The target is a DUF6881 domain-containing protein from Actinomycetes.

Target sequence: MEYIRVDWIHELEDEPVTYLSEIGEGRYEIRKVQIFRDGRTEWADAEHETATVGLSEIPFLSLEEIDSQSEFVSSLISAEDFEQAWIRARES

Starting antibody Fv, numbered sequentially along each chain: VH: EVQLQESGPGLVKPGGSLSLSCAASGFTFSRNGMSWVRQTPERGLEWVAYIGKRGRTTYAPSTVKGRFTVSRDNAKNTLYLQMNSLTSEDTAVYYCAAKADTPFLPLYYWGQGTLVTVSS VL: DIQMTQSPASLSASVGDRVTITCRASENIYYDLAWYQQKPGKSPKLLVYNAAFLQEGVPSRFSGSGSGTDFSLTISSLQPEDFATYYCQHYDSATYTFGSGTKLEIK

A model of the two together, with the target as the first chain:
């Protein structure tokens, strides 16, 4: 399991500013949290996907690939940090 | 697998209007950003419009004179392009294209293209 | 608005040759550039994204390089199936700008 944070640098109000992803076999997402500028969240797993949030249908890019794009900054995070964000997203 | 299929009337007189559609299958349409791209031998590929999964739209400056409107119907898995006040410079093959369901890749899936001819 | 100047407009080369196609941005676009291949009568196909990363299934003879304003696509040993038009493209979260294309002719 790998846990990745991606910060998206933009001025839009209707797009996430942070993606938190739990990455499993074949680099497919297992769980995802999206965090918006106003602090609201959306989340997804294999049993919960909506019209606007769901697990990636292709393999997740490497941190190097994500960081090569000027609008994005990636980092590894701990399983504990992901789990805290997951619980908070589910509760809101 | 993934399929994008454009369709539309094909021929219109100058000053006229038409609507193109693009039917999508093989991926979760509602979660992918969509674009229209057109092509002529003289100008090559030219991006026309984008609509995000949450409905935000942007338009290429050359087409943003209020003439084109991109829209989507997620229940029908269909992308639309309304084109008004057409001129001969709008004659082109029009492709629909999709971003992958990740903000980190450019246009990943492409349709076959449909010809629009603006001629008297 | 960002403009992409692609060169050459066309070139001819023999099977086995090493060819390089260039693309210049009007301002710093960092690594935000893709390359597409389009064969006659077909839709474009993504080859390279983020300047240098090969899309899955693209032969290793293709490579992209560059950053800032100057970018190139290289084919290390030209094959008959590489006869096509190649486009560079700057992209960000919602806007795209294509280069004018390079038509690669074999022989």
């Amino acid at each position: 399991m790998e846990y990745i944070r991606v910060d998206w640098i933009h001025e839009l109000e209707d797009e996430p500013v942070t993606y938190l992803s739990e990455i499993g076999e074949g680099r497919y997402e297992i769980r995802k949290v999206q965090i918006f500028r106003d602090g609201r969240t959306e989340w997804a797993d294999a049993e919960h996907e909506t019209a606007t949030v769901g697990l990636s249908e292709i393999p997740f890019l490497s941190l190097e690939e994500i960081d090569s794009q000027s609008e994005f900054v990636s980092s590894l995070i701990s399983a504990e940090d992901f789990e805290q964000a997951w619980i908070r997203a589910r509760e809101s | 697998e993934v399929q994008l299929q454009e369709s539309g009337p094909g021929l219109v007189k100058p000053g006229g209007s038409l609507s193109l559609s693009c039917a999508a299958s093989g991926f979760t349409f509602s979660r992918n950003g969509m674009s229209w791209v057109r092509q002529t031998p003289e100008r090559g590929l030219e991006w026309v419009a984008y609509i995000g999964k949450r409905g935000r739209t942007t338009y290429a400056p050359s087409t943003v004179k209020g003439r084109f409107t991109v829209s989507r119907d997620n229940a029908k898995n269909t992308l639309y392009l309304q084109m008004n006040s057409l001129t001969s410079e709008d004659t082109a093959v029009y492709y629909c294209a999709a971003k992958a369901d990740t903000p980190f890749l450019p246009l990943y899936y492409w349709g076959q293209g449909t010809l629009v001819t603006v001629s008297s | 608005d960002i403009q992409m100047t692609q060169s050459p407009a066309s070139l001819s080369a023999s099977v086995g040759d090493r060819v390089t196609i260039t693309c210049r941005a009007s301002e710093n676009i960092y690594y935000d550039l893709a390359w597409y291949q389009q064969k006659p009568g077909k839709s474009p196909k993504l080859l390279v994204y983020n300047a240098a990363f090969l899309q899955e299934g693209v032969p290793s003879r293709f490579s992209g390089s560059g950053s800032g304003t100057d970018f190139s696509l290289t084919i290390s040993s030209l094959q008959p199936e590489d006869f096509a038009t190649y486009y560079c493209q700057h992209y960000d979260s919602a806007t795209y700008t294509f280069g004018s294309g390079t038509k690669l002719e074999i022989k």

All structures and rankings here are computed predictions, and none has been checked by experiment.

## Light Phe53Leu

Light Phe53, in CDR-L2, rests against the target's helical Glu64 and Glu65. With leucine in its place, the mutant ranks lower, so the starting design remains the current lead.

Leucine reaches only Glu65. Light Tyr49 also loses its hydrogen bond to that glutamate, and heavy Leu105 leaves the target's Leu61. A flat ring may cover this stretch of helix better.

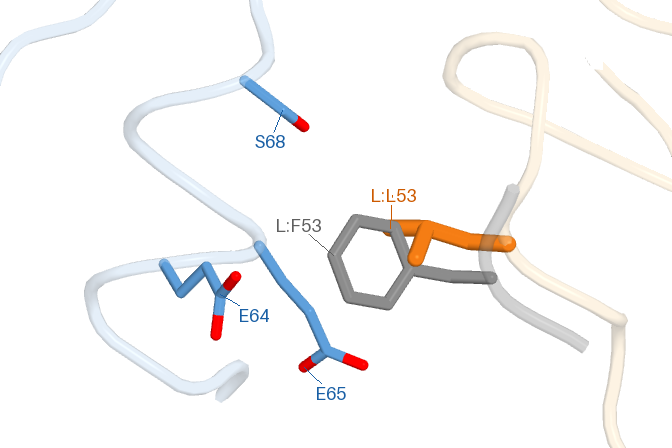
Light Phe53Leu beside the target's Glu64, Glu65 and Ser68, with the old side chain gray, the new one orange and target residues blue. Only one of the repeated predictions is pictured each time, with dashes for its possible hydrogen bonds; the text follows the consensus of the predictions, so the two can differ.

## Heavy Arg56Tyr

Heavy Arg56, in CDR-H2, lies against Leu12 in a target loop. Swapping it for tyrosine leaves the ranking about level, and the edit is dropped.

Tyrosine keeps the Leu12 contact, while heavy Lys53 loses a hydrogen bond to the backbone of the target's Thr52. Either large side chain seems able to cover the leucine.

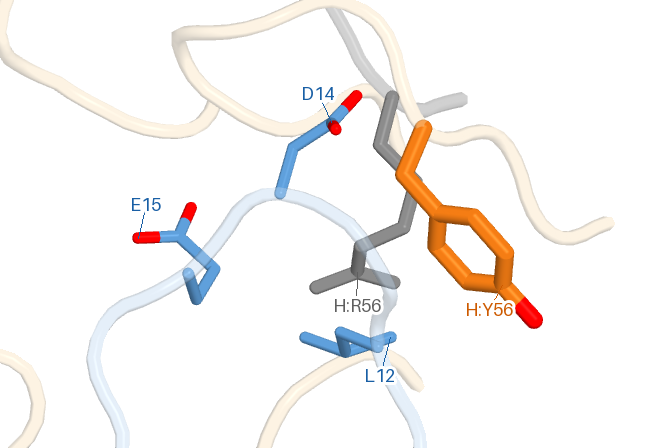
Heavy Arg56Tyr with the target's Leu12, Asp14 and Glu15.

## Heavy Gly52Phe

Heavy Gly52, also in CDR-H2, makes no consistent contact with the target. The phenylalanine mutant ranks far higher and becomes the current lead.

The new ring meets the target's Trp8, Leu12 and Glu15. It probably fills space that glycine leaves empty, burying nonpolar surface without giving up an existing contact.

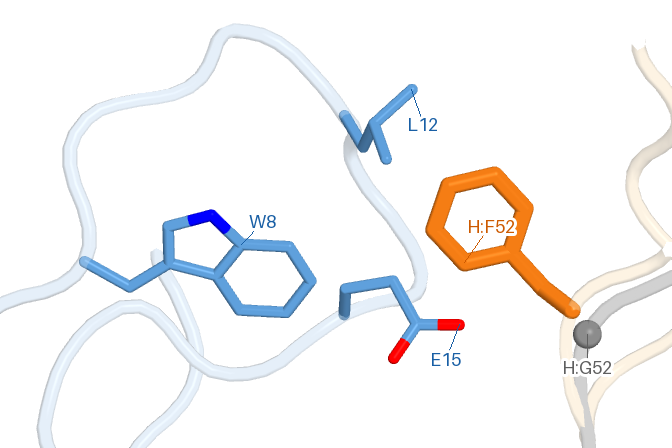
Heavy Gly52Phe with the target's Trp8, Leu12 and Glu15.

## Light Asp32Pro

In CDR-L1, light Asp32 hydrogen-bonds to both the backbone and side chain of the target's Ser70. Proline here ranks lower and is not kept.

It leans on the target's Gln69 but cannot make either bond, which likely costs it. Among other shifts, light Tyr30 comes away from Ser70, and heavy Pro103 replaces heavy Phe52 against the target's Trp8.

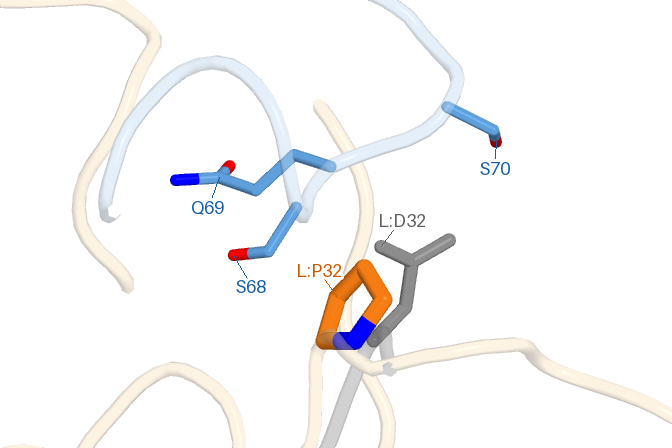
Light Asp32Pro with the target's Ser68, Gln69 and Ser70.

## Heavy Pro103Thr

Heavy Pro103, in CDR-H3, sits against the target's Tyr19 and Phe72. Changing it to threonine gives a mutant that ranks higher and takes over as the current lead.

Threonine keeps Phe72 and forms a backbone hydrogen bond to the target's Gln69, as does heavy Leu105. Heavy Asp101 gains the target's Ser56 and Ile58, while heavy Phe104 gives up Val6 and Ile66. Removing proline frees a backbone NH and relaxes the loop's geometry, which may let it settle differently.

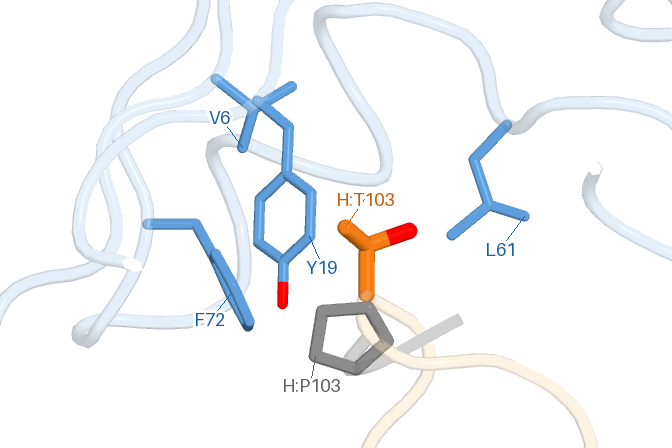
Heavy Pro103Thr with the target's Val6, Tyr19, Leu61 and Phe72.

## Heavy Thr102Phe

Next door, heavy Thr102 touches the target's Tyr19. Phenylalanine ranks neither higher nor lower, so threonine stays.

The ring reaches the target's Phe72 as well as Tyr19. Since heavy Thr103 already contacts Phe72, the extra coverage may add little.

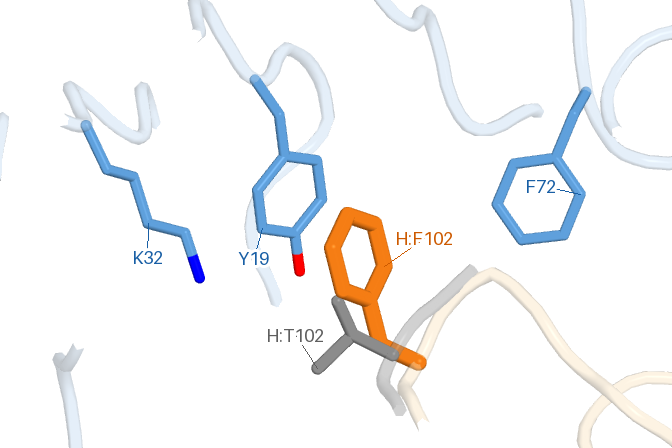
Heavy Thr102Phe with the target's Tyr19, Lys32 and Phe72.

## Light Tyr91Gln

Light Tyr91, in CDR-L3, only grazes the target's Gln69. Replaced by glutamine, it yields a mutant that ranks far lower and is set aside.

Glutamine has no lasting target contact, and the losses show up in the heavy chain: Thr103 loses its backbone bond to the target's Gln69, Asp101 its contact with Ile58, and Thr28 its backbone bond to Glu57. The tyrosine may support CDR-H3 where the two chains meet.

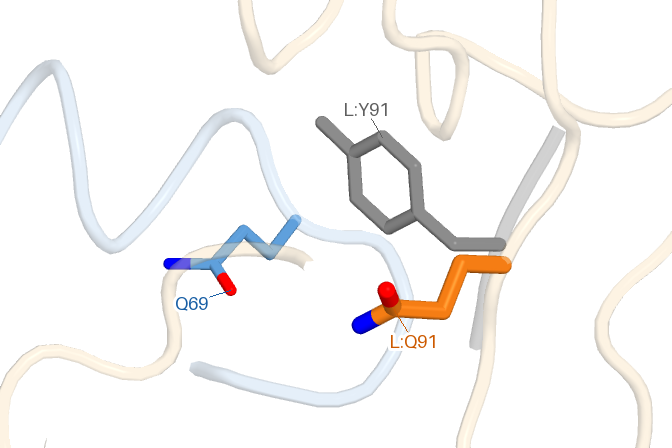
Light Tyr91Gln with the target's Gln69.

## Light Phe53Val

This edit puts valine in place of light Phe53, which covers the target's Glu64 and Glu65. The mutant ranks far lower, and phenylalanine stays.

Only the Glu65 contact survives. Light Tyr49 no longer lies against that residue, and heavy Leu105 stops resting on the target's Gln69. Valine, short and branched near the backbone, is probably too small for the spot.

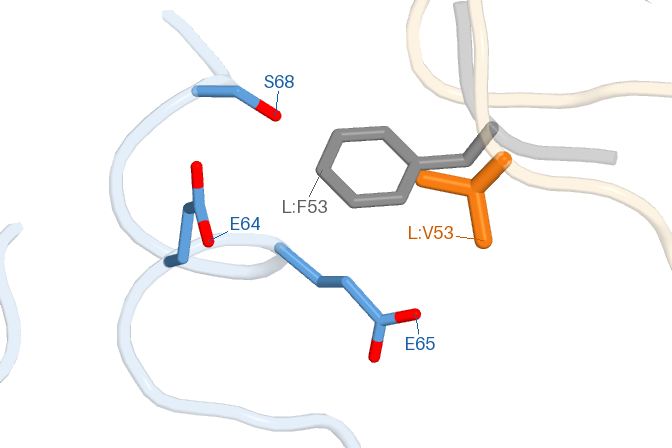
Light Phe53Val with the target's Glu64, Glu65 and Ser68.

## Light Asp32Val

Valine now replaces light Asp32, the hydrogen-bond partner of the target's Ser70. The result ranks far lower and is discarded.

Valine merely brushes the target's Ser68, Gln69 and Ser70, and light Asn50 loses its contact with Ser68. A nonpolar side chain likely leaves the serine's polar groups without a good partner.

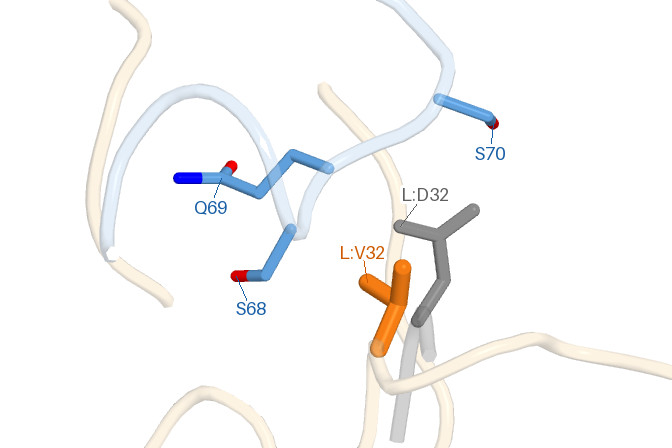
Light Asp32Val with the target's Ser68, Gln69 and Ser70.

## Heavy Thr103Phe

Heavy Thr103 touches the target's Phe72 and bonds to Gln69 through its backbone. With phenylalanine here, the mutant ranks higher and is the new current lead.

The backbone bond remains, and the ring nestles among the target's Val6, Tyr19, Phe60, Ile66 and Phe72. Filling this hydrophobic pocket, which threonine hardly enters, probably explains the gain.

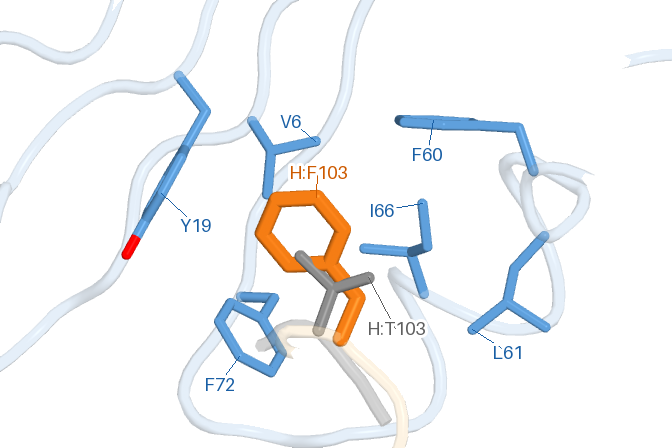
Heavy Thr103Phe with the target's Val6, Tyr19, Phe60, Leu61, Ile66 and Phe72.

## Heavy Arg31His

Heavy Arg31, in CDR-H1, runs along the target loop from Glu49 to Gly54, forming salt bridges with Glu49 and Glu57 and a hydrogen bond to the Thr50 backbone. Histidine ranks about the same and is not adopted.

It keeps the Thr50 bond and contacts with Glu49, Thr52 and Val53, but neither salt bridge. Those charge pairs may be worth less than they look, as is common where water competes for them.

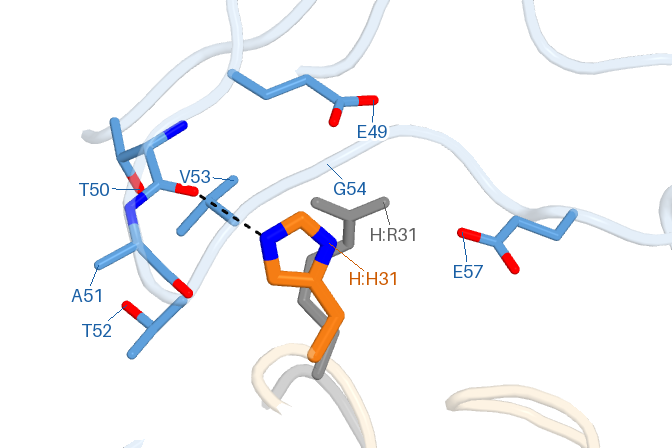
Heavy Arg31His with the target's loop from Glu49 to Gly54, and Glu57.

## Light Phe53Leu on the current lead

Light Phe53 still spans the target's Glu64 and Glu65, and leucine is tried again, now alongside heavy Phe52 and Phe103. The ranking is essentially unchanged, and the current lead stands.

Leucine again reaches only Glu65, but this time no other contacts are lost. Covering Glu64 thus seems dispensable, and the edit's cost appears to depend on the rest of the interface.

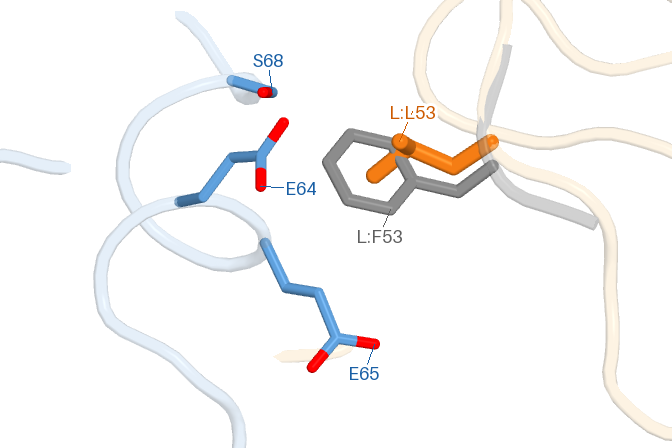
Light Phe53Leu with the target's Glu64, Glu65 and Ser68.

## Light Asp32Tyr

Light Asp32, still bonded to the target's Ser70, becomes tyrosine. This mutant ranks far lower and is not carried forward.

Tyrosine preserves both hydrogen bonds and adds contact with the target's Gln69 and Ser70, so local contacts do not explain the drop. Farther off, heavy Phe52 loses the target's Trp8, heavy Lys53 stops resting on Thr52, and heavy Arg31 loses its Thr50 bond. The bulky ring may shift the whole antibody. Taken with proline and valine, this suggests the site needs both polarity and small size.

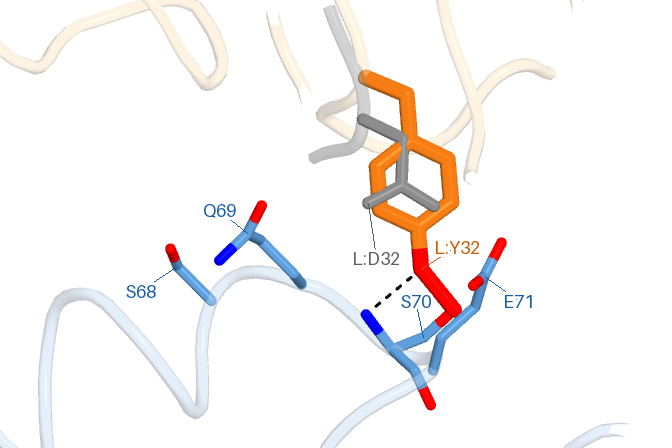
Light Asp32Tyr with the target's Ser68, Gln69, Ser70 and Glu71.

## Heavy Phe27Pro

Heavy Phe27, in CDR-H1, makes only glancing contact with the target's Glu57. Proline ranks lower, leaving the current lead in place.

Proline and heavy Thr28 now both lie against Glu57, but Thr28 loses its hydrogen bonds to it, and heavy Arg31 loses its bond to the target's Thr50. Phenylalanine probably helps hold the loop in shape for those bonds.

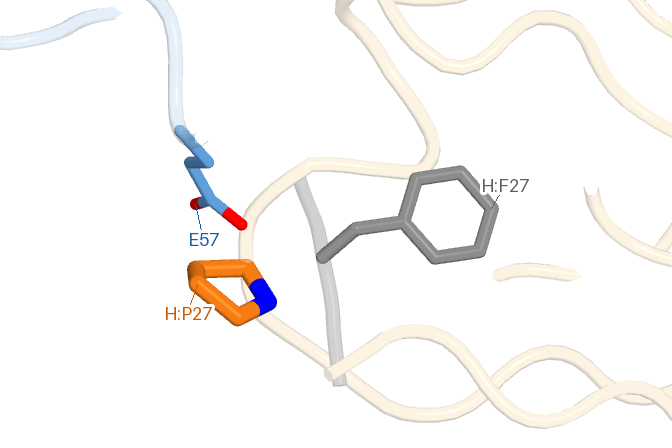
Heavy Phe27Pro with the target's Glu57, the old binder laid onto the new pose.

## Heavy Phe103Leu

Heavy Phe103 fills the pocket formed by the target's Val6, Tyr19, Phe60, Ile66 and Phe72. The leucine mutant ranks about level, and phenylalanine is retained.

Leucine reaches all of these but Ile66 and keeps the backbone bond to the target's Gln69. The pocket seems to want hydrophobic bulk, aromatic or not.

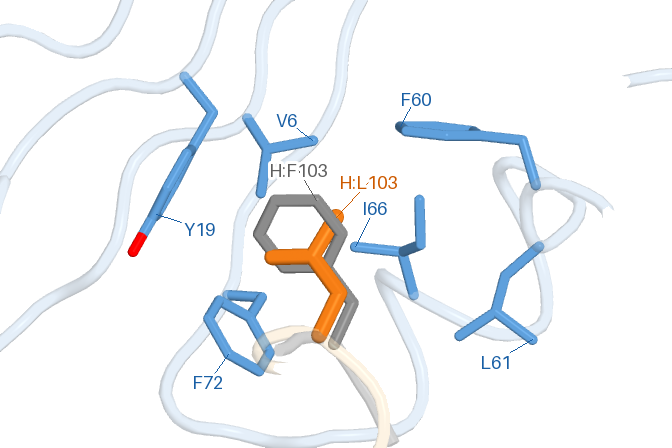
Heavy Phe103Leu with the target's Val6, Tyr19, Phe60, Leu61, Ile66 and Phe72.

## Heavy Phe104Ile

Heavy Phe104 rests on the target's Leu61. With isoleucine instead, the mutant ranks lower and is dropped.

Isoleucine touches the same leucine, so the contacts offer no clear explanation. The broader ring may simply fit more closely.

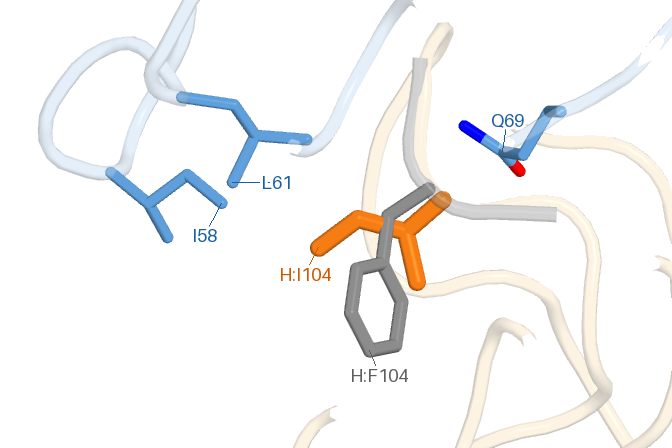
Heavy Phe104Ile with the target's Ile58, Leu61 and Gln69.

## Heavy Asp101Ile

Heavy Asp101, in CDR-H3, hydrogen-bonds to the target's Ser56 and touches Ile58. An isoleucine there ranks far lower, so aspartate stays.

The Ile58 contact persists, but the hydrogen bond is gone. Heavy Thr102 picks up the target's Trp8, while heavy Lys53 stops resting on Thr52. Aspartate likely provides a polar anchor that hydrophobic contact cannot replace.

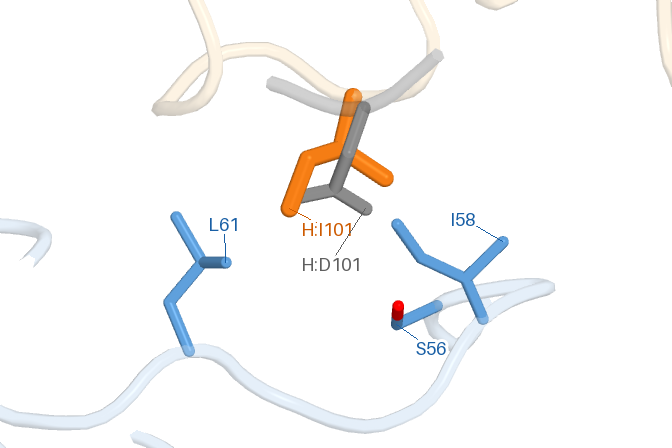
Heavy Asp101Ile with the target's Ser56, Ile58 and Leu61.

## Light Tyr31Phe

Light Tyr31, in CDR-L1, just skims the target's Ser68. Phenylalanine makes no real difference to the ranking and is not kept.

It skims Ser68 in the same way, suggesting that the tyrosine's hydroxyl contributes little.

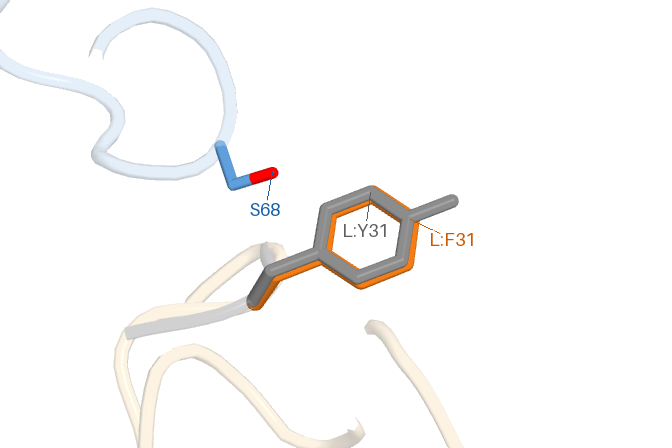
Light Tyr31Phe with the target's Ser68.

## What this target wants

The best design carries heavy Gly52Phe and heavy Pro103Phe, the latter reached by way of threonine. It ranks far higher than the start, and its interface is predicted with confidence.

Final design: VH: EVQLQESGPGLVKPGGSLSLSCAASGFTFSRNGMSWVRQTPERGLEWVAYIFKRGRTTYAPSTVKGRFTVSRDNAKNTLYLQMNSLTSEDTAVYYCAAKADTFFLPLYYWGQGTLVTVSS VL: DIQMTQSPASLSASVGDRVTITCRASENIYYDLAWYQQKPGKSPKLLVYNAAFLQEGVPSRFSGSGSGTDFSLTISSLQPEDFATYYCQHYDSATYTFGSGTKLEIK

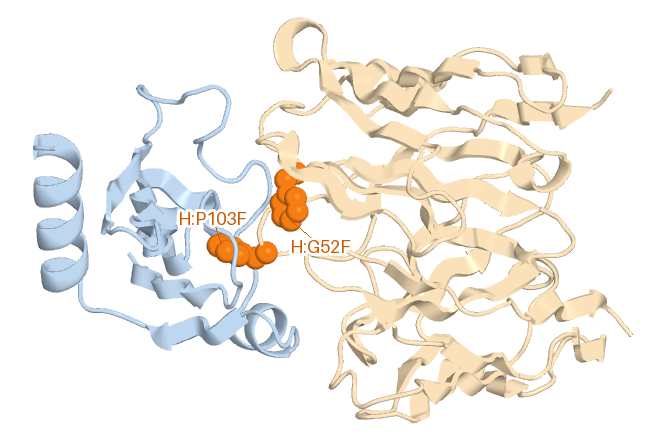
The final complex, with the target pale blue, the binder pale orange and side chains that differ from the start as orange spheres.

The predictions favor hydrophobic bulk at two sites: phenylalanine at heavy 52, against the target's Trp8 and Leu12, and phenylalanine or leucine at heavy 103, in the pocket around Val6, Tyr19, Phe60 and Phe72. They also prefer phenylalanine to isoleucine at heavy 104, over the target's Leu61. At light 53, beside the target's Glu65, phenylalanine is the safest choice, with leucine tolerated only in the later design.

Around these, they favor small polar anchors: light Asp32 for the target's Ser70 and heavy Asp101 for Ser56, along with the CDR-H3 backbone bonds to Gln69. Light Tyr91 and heavy Phe27 are worth keeping for their likely structural roles, while heavy 31, 56 and 102 and light 31 each tolerate the one substitution tried.

The predictions argue against making either aspartate nonpolar, crowding light 32 with a large ring, shrinking light 53 to valine, or replacing a supporting aromatic because it hardly meets the target.